Designing a nanobody against a DUF3243 domain-containing protein from Bacillales

Target sequence: MEHTNGSAETNSKVENKLENMGSEKKDEILSSFEGFKDYLGGKVSLGKKMGLNEEQLANAAQKVGDYLAKKEEPRNREEKLLQELWKSGNEEEQHALSHLLVKLVG

Starting nanobody: EVQLVESGGGLVQAGGSLRLSCAASGFTFKDDDRYWYRQAPGKQRVVVASIDSTGVTLYSNSVKGRFTISRDNAKNTVYLQMNSLKPEDTAVYYCARSPGSSVNAEKHWGQGTQVTVSS

The predicted pose of the binder on its target:
């Protein structure tokens, strides 16, 4: 049996799951999100040190998104969501999301 | 302990090419970020190219389209192919690495190699 302790969910409502999550689970989600922010934030910081402007930073972030969409198996629902959003968009939409990501980590 | 040794510098005419190498000795971190910096006479050391463990590259505007960073993890070596060289590319070039995926980690530095581009 692959189910871990404590899981009895039979529906997919994220709202109920988040409301019922303990502080340990929230910390786990934040740690995964913090890892992603650290990676992308590092690329943005490096680009700024190279003198790149906001548009160039978004282009660089778009390359990171392209890589992540192709290579990494998602490990949690947040990574899966981001990956699916990226795959669903055209180049213009991916670029707009890249600007949001630069602002999120900047 | 990890050591970084640059090679391939020298004197070249404008328009020419050079290929720099940065050999690491010791144990290689597969999750490291690798960089080329340069320091022109009288100027501060600045990053011009980077490549991370996933192969994602970044370049400063001054070298984009002319320089290419690459890595060969089996040889613990990073390269900088420099094409269409200009006199303003004259500098001491340093390779650097940052262990792990965090840019805030302390960098390890090579000793530098001189590149001189004559007009």
């Amino acid at each position: 049996m692959e189910h871990t302790n404590g899981s009895a969910e039979t529906n997919s409502k994220v709202e109920n799951k988040l409301e019922n999550m303990g502080s340990e689970k929230k910390d786990e989600i934040l740690s995964s999100f913090e890892g992603f922010k650290d990676y992308l934030g590092g690329k943005v910081s490096l680009g700024k040190k190279m003198g790149l402007n906001e548009e160039q930073l978004a282009n660089a972030a778009q390359k990171v998104g392209d890589y992540l969409a192709k290579k990494e198996e998602p490990r949690n629902r947040e990574e899966k969501l981001l990956q699916e959003l990226w795959k669903s968009g055209n180049e213009e939409e991916q670029h707009a999301l890249s600007h949001l990501l630069v602002k999120l980590v900047g | 302990e990890v050591q970084l040794v640059e090679s391939g510098g020298g004197l070249v005419q404008a328009g020419g090419s050079l290929r720099l190498s940065c050999a690491a000795s010791g144990f290689t971190f597969k999750d490291d970020d690798r960089y080329w910096y340069r320091q022109a006479p009288g100027k501060q050391r600045v990053v011009v190219a980077s490549i991370d463990s996933t192969g994602v590259t970044l370049y400063s505007n001054s070298v984009k389209g002319r320089f290419t960073i690459s890595r060969d993890n089996a040889k613990n070596t990073v390269y900088l192919q420099m094409n269409s060289l200009k006199p303003e590319d004259t500098a001491v070039y340093y390779c650097a690495r940052s262990p792990g995926s965090s840019v805030n980690a302390e960098k390890h530095w090579g000793q530098g190699t001189q590149v001189t581009v004559s007009s």

The site is largely helical, and the starting nanobody meets it mainly through CDR2, the second of its three binding loops. Binder Asp52 pairs with target Tyr39 and Lys43, binder Thr54 and Val56 rest against target Tyr67, and binder Leu58 lies among target Lys43, Leu46, Met50 and Ala60. Binder Tyr35, Val47 and Ser60 help cover target Leu46 and Met50, while binder Asn61 hydrogen-bonds to target Gln56.

All structures and binding outcomes here are computed, and none has been measured. Residues are numbered sequentially along each chain, not by an antibody scheme. Each candidate is made by editing the parent sequence, meaning the best nanobody so far.

What does Asp52→Ser do in CDR2?

Result: Predicted binding is weaker, and Asp52 stays. The aspartate makes a hydrogen bond to target Tyr39 and a salt bridge to target Lys43. Serine is shorter and uncharged, so it probably cannot replace that pairing, although this candidate has no reliable modelled position to inspect.

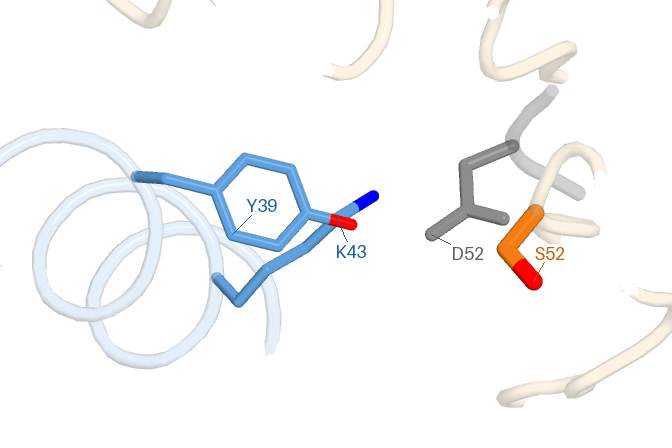
Asp52→Ser beside target Tyr39 and Lys43, with the old side chain gray, the new one orange and target residues blue. Here and below, any dashes link polar atoms that lie close in one sampled model; the text goes by what most predictions agree on, which may be fewer bonds.

How does the CDR2 edit Leu58→Tyr fare?

Result: It is expected to reduce affinity sharply and is dropped. Leucine fits among target Lys43, Leu46, Met50 and Ala60, where a rigid aromatic ring may be too bulky. That remains an inference, because the candidate cannot be placed on the target with confidence.

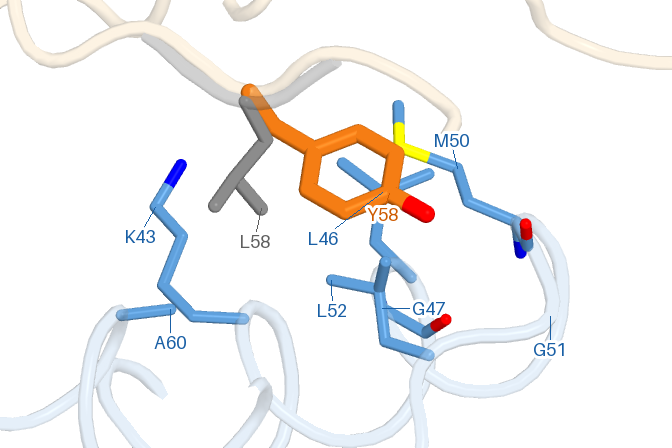
Leu58→Tyr, overlaid on the parent's pose, among target Lys43, Leu46, Met50 and Ala60.

What follows from Asp31→Asn/Val56→Ile, in CDR1 and CDR2?

Result: Predicted binding is improved, and this becomes the parent sequence. Binder position 31 has no lasting contact before or after. Isoleucine, one carbon larger than valine, keeps target Tyr67 and also reaches target Lys63 and Val64. Fuller nonpolar packing is the likelier explanation, though the two edits arrive together.

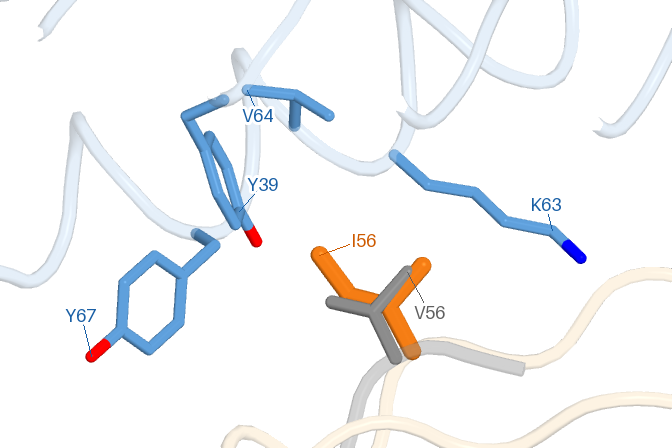
Val56→Ile with target Tyr39, Lys63, Val64 and Tyr67.

What about Thr57→Asn/Ser101→Phe/Val103→Asp, one edit in CDR2 and two in CDR3?

Result: The combination is predicted to be harmful and is set aside. Binder Phe101 gains contact with target Tyr39, and binder Asp103 forms a salt bridge and a backbone hydrogen bond with target Lys49. However, target Lys63 loses its backbone hydrogen bond with binder position 57 and its packing with binder Ile56. The CDR2 losses may outweigh the CDR3 gains.

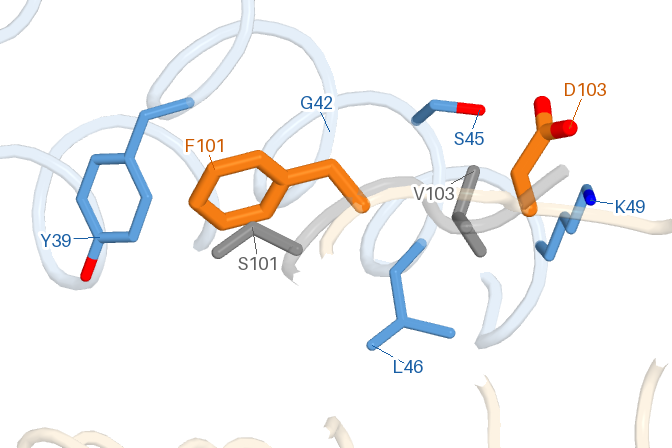
Ser101→Phe/Val103→Asp near target Tyr39, Leu46 and Lys49.

What happens with Leu58→Val in CDR2?

Result: Predicted binding is much weaker, so leucine remains. Valine still touches target Leu46 and Met50 but falls short of target Lys43 and Ala60. Taken with the tyrosine candidate, this suggests that the position needs reach without the bulk of a ring.

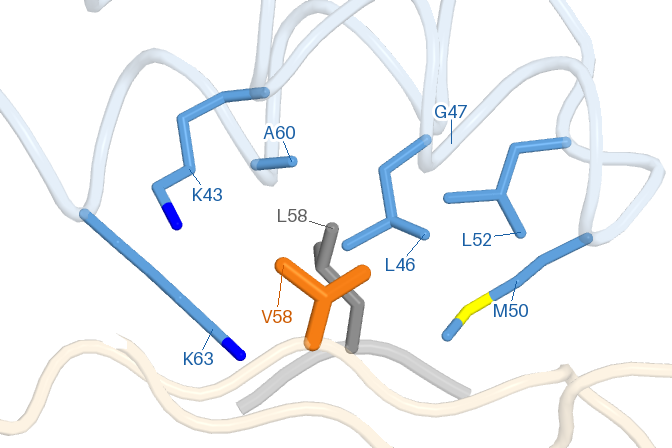
Leu58→Val among target Lys43, Leu46, Met50 and Ala60.

Where does Lys30→Ala/Ser53→Ala/Thr54→Val, spanning CDR1 and CDR2, take the design?

Result: It is expected to enhance affinity, and all three edits are carried forward. The nanobody shifts, and two previously idle positions engage: Ala30 meets target Leu18 and Met21, and Ala53 meets target Lys25. Binder Val54, with a methyl in place of threonine's hydroxyl, keeps target Tyr67 and adds target Lys25, Lys26 and Ile29.

Binder Asn31 also gains hydrogen bonds to target Glu24 and the Lys25 backbone, while binder Ile56 loses target Lys63. A less polar surface plausibly suits these hydrophobic residues and lysine stems, but no single edit can take the credit.

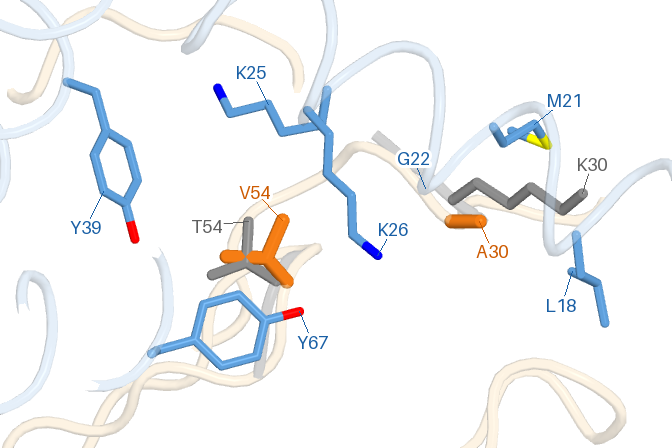
Lys30→Ala/Thr54→Val, with the old binder overlaid on the new pose, near target Leu18, Met21, Lys25, Lys26 and Tyr67.

In the same two loops, what does Ala30→Ser/Val54→Asn/Ile56→Phe do?

Result: Predicted binding is reduced, and the parent sequence stands. The binder moves, its Ser30 leaves target Leu18 and Met21, and its Asn54 retains only target Tyr67. The hydrogen bonds from binder Asn31 also disappear, while binder Phe56 trades target Tyr67 for Lys43 and Lys63. Lost nonpolar packing is a reasonable explanation, though the edits cannot be separated.

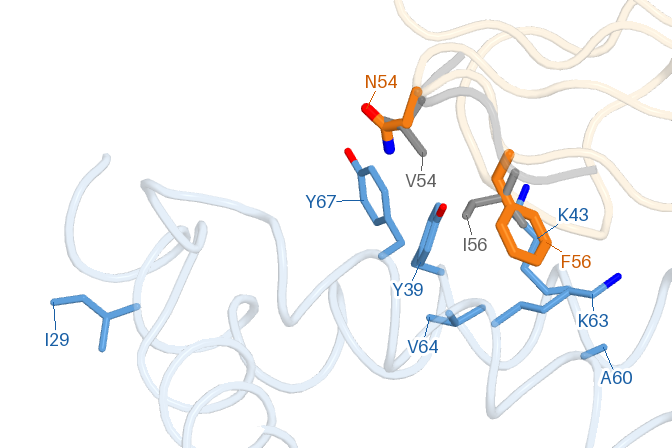
Val54→Asn/Ile56→Phe with target Ile29, Lys43, Lys63, Val64 and Tyr67.

What is the effect of Val54→Phe alone in CDR2?

Result: Predicted binding is stronger, giving a new parent sequence. The ring keeps target Lys26, Ile29 and Tyr67, gives up Lys25, and adds Leu30, Tyr39, Leu68 and Glu72. It appears to fill a largely hydrophobic pocket that valine only partly occupies. As the binder resettles, its Ile56 regains target Lys63, and its Asn31 exchanges both hydrogen bonds for contact with target Gly22.

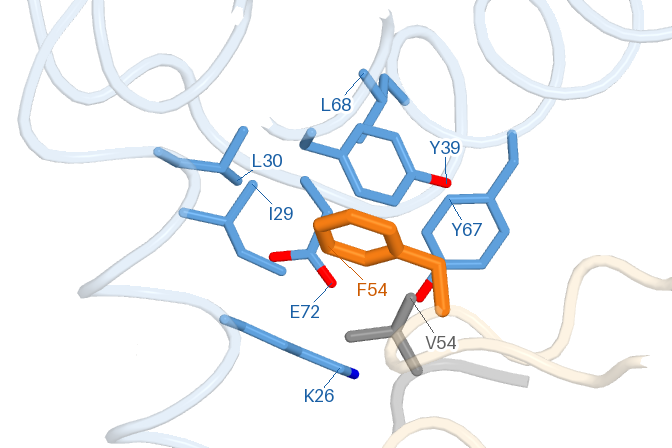
Val54→Phe among target Lys26, Ile29, Leu30, Tyr39, Tyr67, Leu68 and Glu72.

How does Phe54→Leu compare?

Result: This edit is expected to reduce affinity and is not kept. Leucine holds target Lys26, Ile29, Tyr39 and Tyr67 but misses Leu30, Leu68 and Glu72. Both side chains are hydrophobic, so size and shape seem to matter in this pocket too.

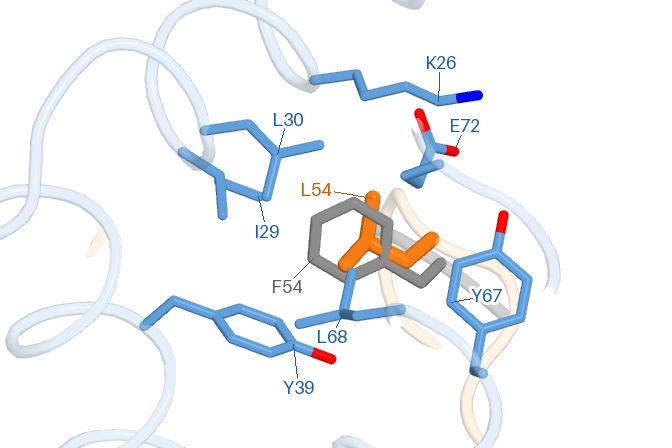
Phe54→Leu with target Ile29, Leu30, Tyr39, Tyr67, Leu68 and Glu72.

What comes of Ala30→Ser/Phe54→Asn/Gly100→Ser, one edit in each loop?

Result: Predicted binding is greatly reduced, and the candidate is discarded. Binder Asn54 hydrogen-bonds to target Tyr39 and Tyr67, but of the ring's packing partners only Tyr67 remains. The binder shifts, and neither new serine keeps the light contacts of the residue it replaces. The vacated pocket is the main suspect.

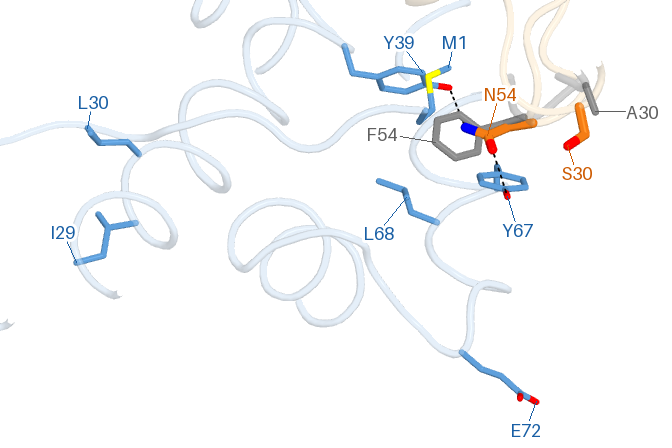
Ala30→Ser/Phe54→Asn with target Ile29, Leu30, Tyr39 and Tyr67.

What does Phe29→Ser/Gly100→Ile/Ser101→Gly do in CDR1 and CDR3?

Result: The set is predicted to be harmful, so the parent sequence is retained. Binder Ile100 gains packing against target Lys25 and Ile29, while the other two new residues only graze the target. Meanwhile, binder Phe54 loses target Leu68 and Glu72. A new contact at the pocket's edge may come at the cost of seating the ring.

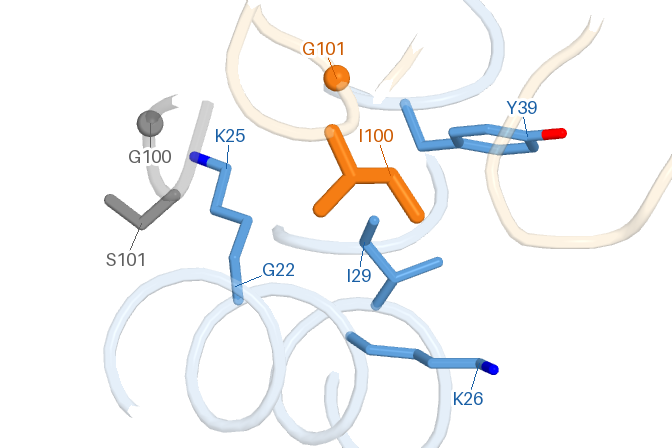
Gly100→Ile/Ser101→Gly, with the old binder overlaid on the new pose, near target Lys25, Ile29 and Tyr39.

And Phe54→Asn/Ser98→Thr, in CDR2 and CDR3?

Result: Predicted binding is far weaker, and neither edit is kept. Binder position 98 makes no stable contact with either side chain. The nanobody shifts, and its Asn54 again replaces broad packing with hydrogen bonds to target Tyr39 and Tyr67, which points toward the pocket as the cause.

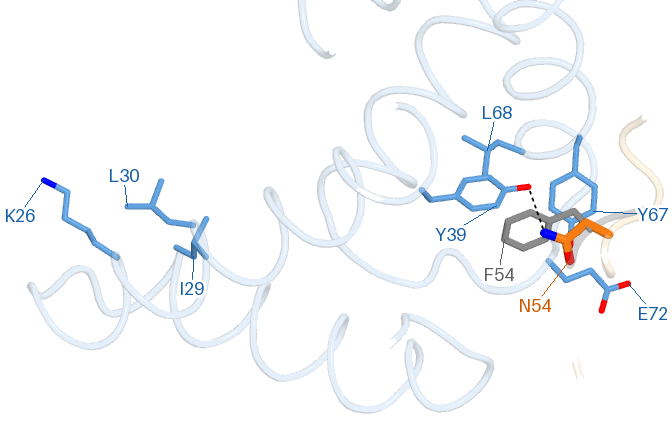
Phe54→Asn beside target Lys26, Ile29, Tyr39 and Tyr67.

What does Phe54→Asn do by itself?

Result: It is expected to reduce affinity greatly and is rejected. This isolates the edit as sufficient for a large predicted loss. Hydrogen bonds to target Tyr39 and Tyr67 still form, but a polar amide must give up bonds to water to make them. They probably repay little of the hydrophobic burial lost with the ring.

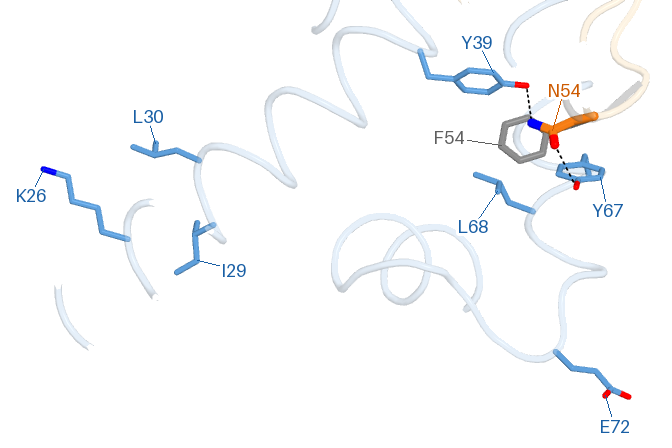
Phe54→Asn among target Ile29, Leu30, Tyr39, Tyr67 and Leu68.

How does the CDR2 and CDR3 pair Phe54→Asn/Gly100→Ser behave?

Result: Predicted binding is again much weaker than that of the parent sequence, which stays. Binder Asn54 bonds to the same two tyrosines, and binder Ser100 finds no regular partner. Target Lys43 gains a salt bridge from binder Asp33 and a hydrogen bond from binder Ser101, apparently too little to offset the missing ring.

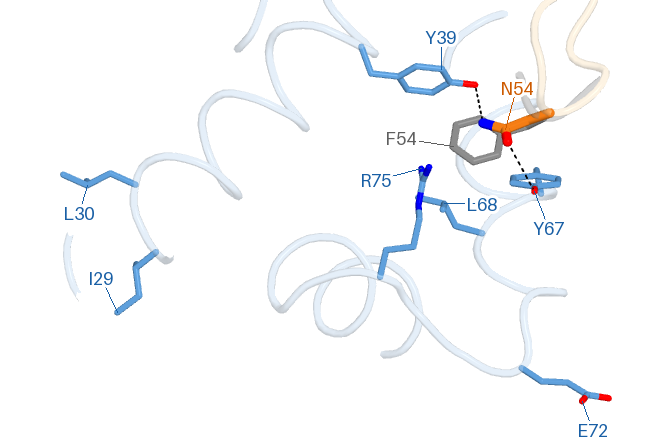
Phe54→Asn with target Tyr39, Tyr67, Leu68, Glu72 and Arg75.

What if CDR1 changes too, in Phe29→Ser/Phe54→Asn/Gly100→Ser?

Result: This is predicted to be very harmful and goes no further. Neither serine holds on to the target, and binder Asn54 behaves as before. In the shifted complex, binder Asp33 and Ile56 gain contacts with target Lys43, and binder Leu58 with target Ala60. Scattered gains do not seem to substitute for a filled pocket.

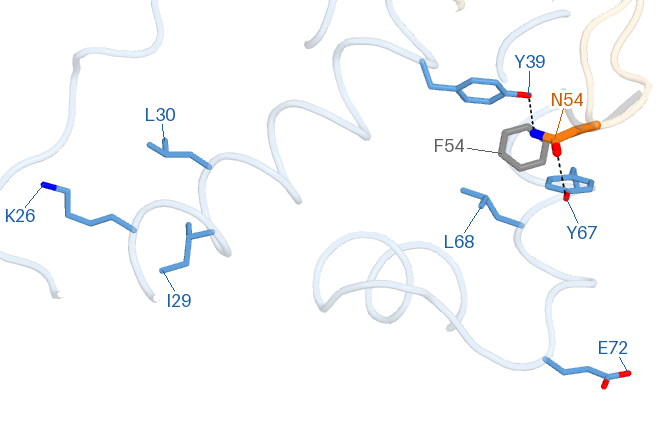
Phe54→Asn near target Lys26, Leu30, Tyr39 and Tyr67.

What happens when Asn31→Asp restores the starting residue in CDR1?

Result: Predicted binding is essentially unchanged, and the parent sequence keeps Asn31. Aspartate preserves the contact with target Gly22 and adds one with target Lys25. This tolerance suggests that Val56→Ile drove the earlier paired gain, although the binder has moved since then.

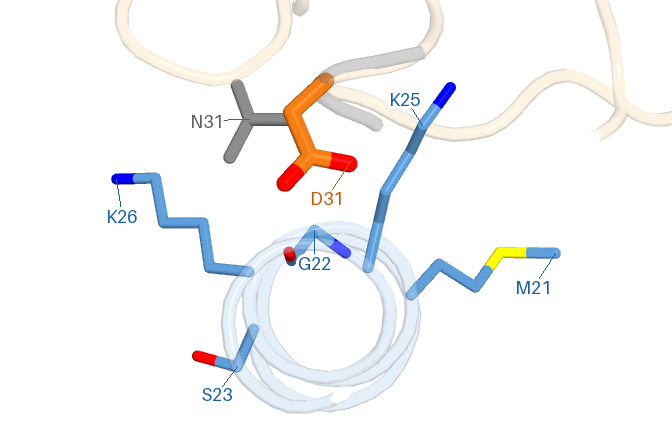
Asn31→Asp beside target Gly22, Lys25 and Lys26.

How does Phe29→Leu/Ala30→Phe/Tyr59→Phe, in CDR1 and CDR2, turn out?

Result: It is predicted to be harmless but no real advance, so it is not adopted. Binder Phe30 lies against target Leu18, Met21 and Gly22, which alanine only brushes in the parent sequence. Binder Leu29 has no persistent contact, and binder Phe59 skims target Met50 and Leu52 as tyrosine does. The contacts do not explain why the extra packing brings no benefit.

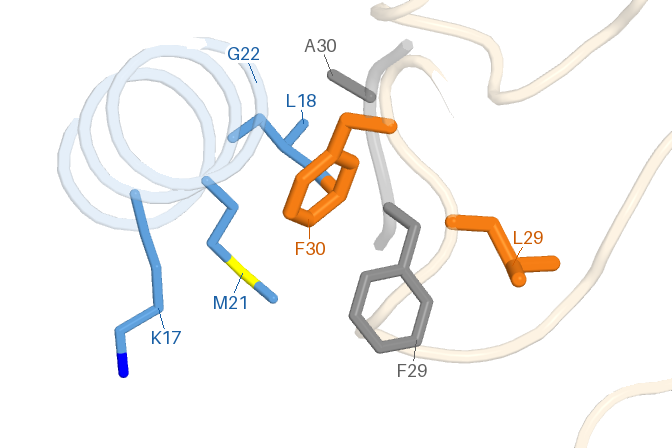
Phe29→Leu/Ala30→Phe near target Lys17, Leu18, Met21 and Gly22.

What does a charge in CDR2, Leu58→Glu, do?

Result: Predicted binding is about the same, and leucine is retained. Glutamate loses target Lys43 and Leu46 but keeps Met50, adds Leu52 and forms a salt bridge with Lys63. Its flexible stem and paired charge may compensate for the lost packing, consistent with a position that wants reach without a ring.

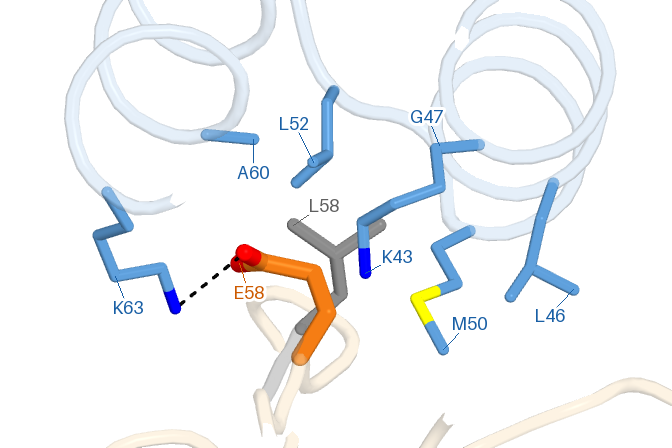
Leu58→Glu among target Lys43, Leu46, Met50, Leu52 and Lys63.

What is the effect of Asn31→Ser in CDR1?

Result: The edit is expected to leave affinity much as it is, and the parent sequence stays. Serine touches target Lys25 where asparagine touches target Gly22. Three small polar residues now fare alike here, suggesting that the target asks little of this position.

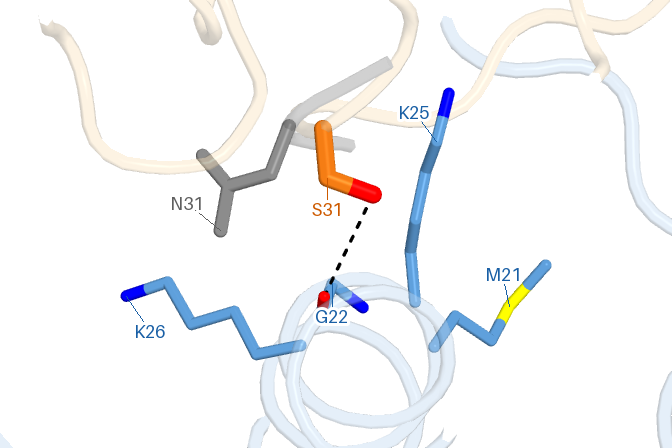
Asn31→Ser beside target Met21, Gly22, Lys25 and Lys26.

The best design overall is the candidate that introduces Phe54. It differs from the starting nanobody by Lys30→Ala/Asp31→Asn/Ser53→Ala/Thr54→Phe/Val56→Ile. Its predicted binding is far stronger than at the start, and its interface is modelled with confidence.

Final nanobody: EVQLVESGGGLVQAGGSLRLSCAASGFTFANDDRYWYRQAPGKQRVVVASIDAFGITLYSNSVKGRFTISRDNAKNTVYLQMNSLKPEDTAVYYCARSPGSSVNAEKHWGQGTQVTVSS

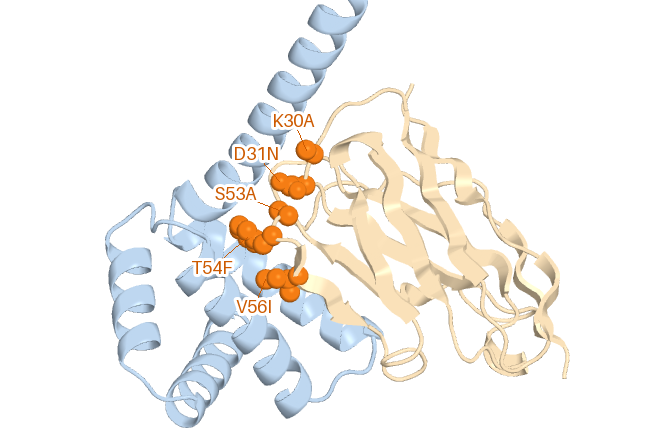
The whole final complex, with the target pale blue, the binder pale orange and side chains that differ from the start as orange spheres.

What, then, does this target want from a binder? The predictions favor an interface carried by CDR2. At binder position 54 they favor a large hydrophobic side chain, with phenylalanine the best of those tried, in the pocket lined by target Ile29, Leu30, Tyr39, Tyr67 and Leu68. They favor aspartate at binder position 52, paired with target Tyr39 and Lys43, and probably isoleucine at binder position 56, against target Lys63, Val64 and Tyr67. Binder position 58 takes leucine, or a glutamate that reaches target Lys63.

Around this core, the best design keeps binder Thr57 in a backbone hydrogen bond with target Lys63, binder Tyr35, Val47 and Ser60 over the target's Leu46 and Met50 patch, and binder Asn61 bonded to target Gly51 and Gln56. Alanines at binder positions 30 and 53 belong to a favorable combination, though their separate worth is unknown, and position 31 accepts several small polar residues.

The predictions argue against serine at binder position 52, tyrosine or valine at 58, and smaller or polar residues at 54, especially asparagine. They also caution against adding CDR3 contacts at the expense of those that CDR2 already makes.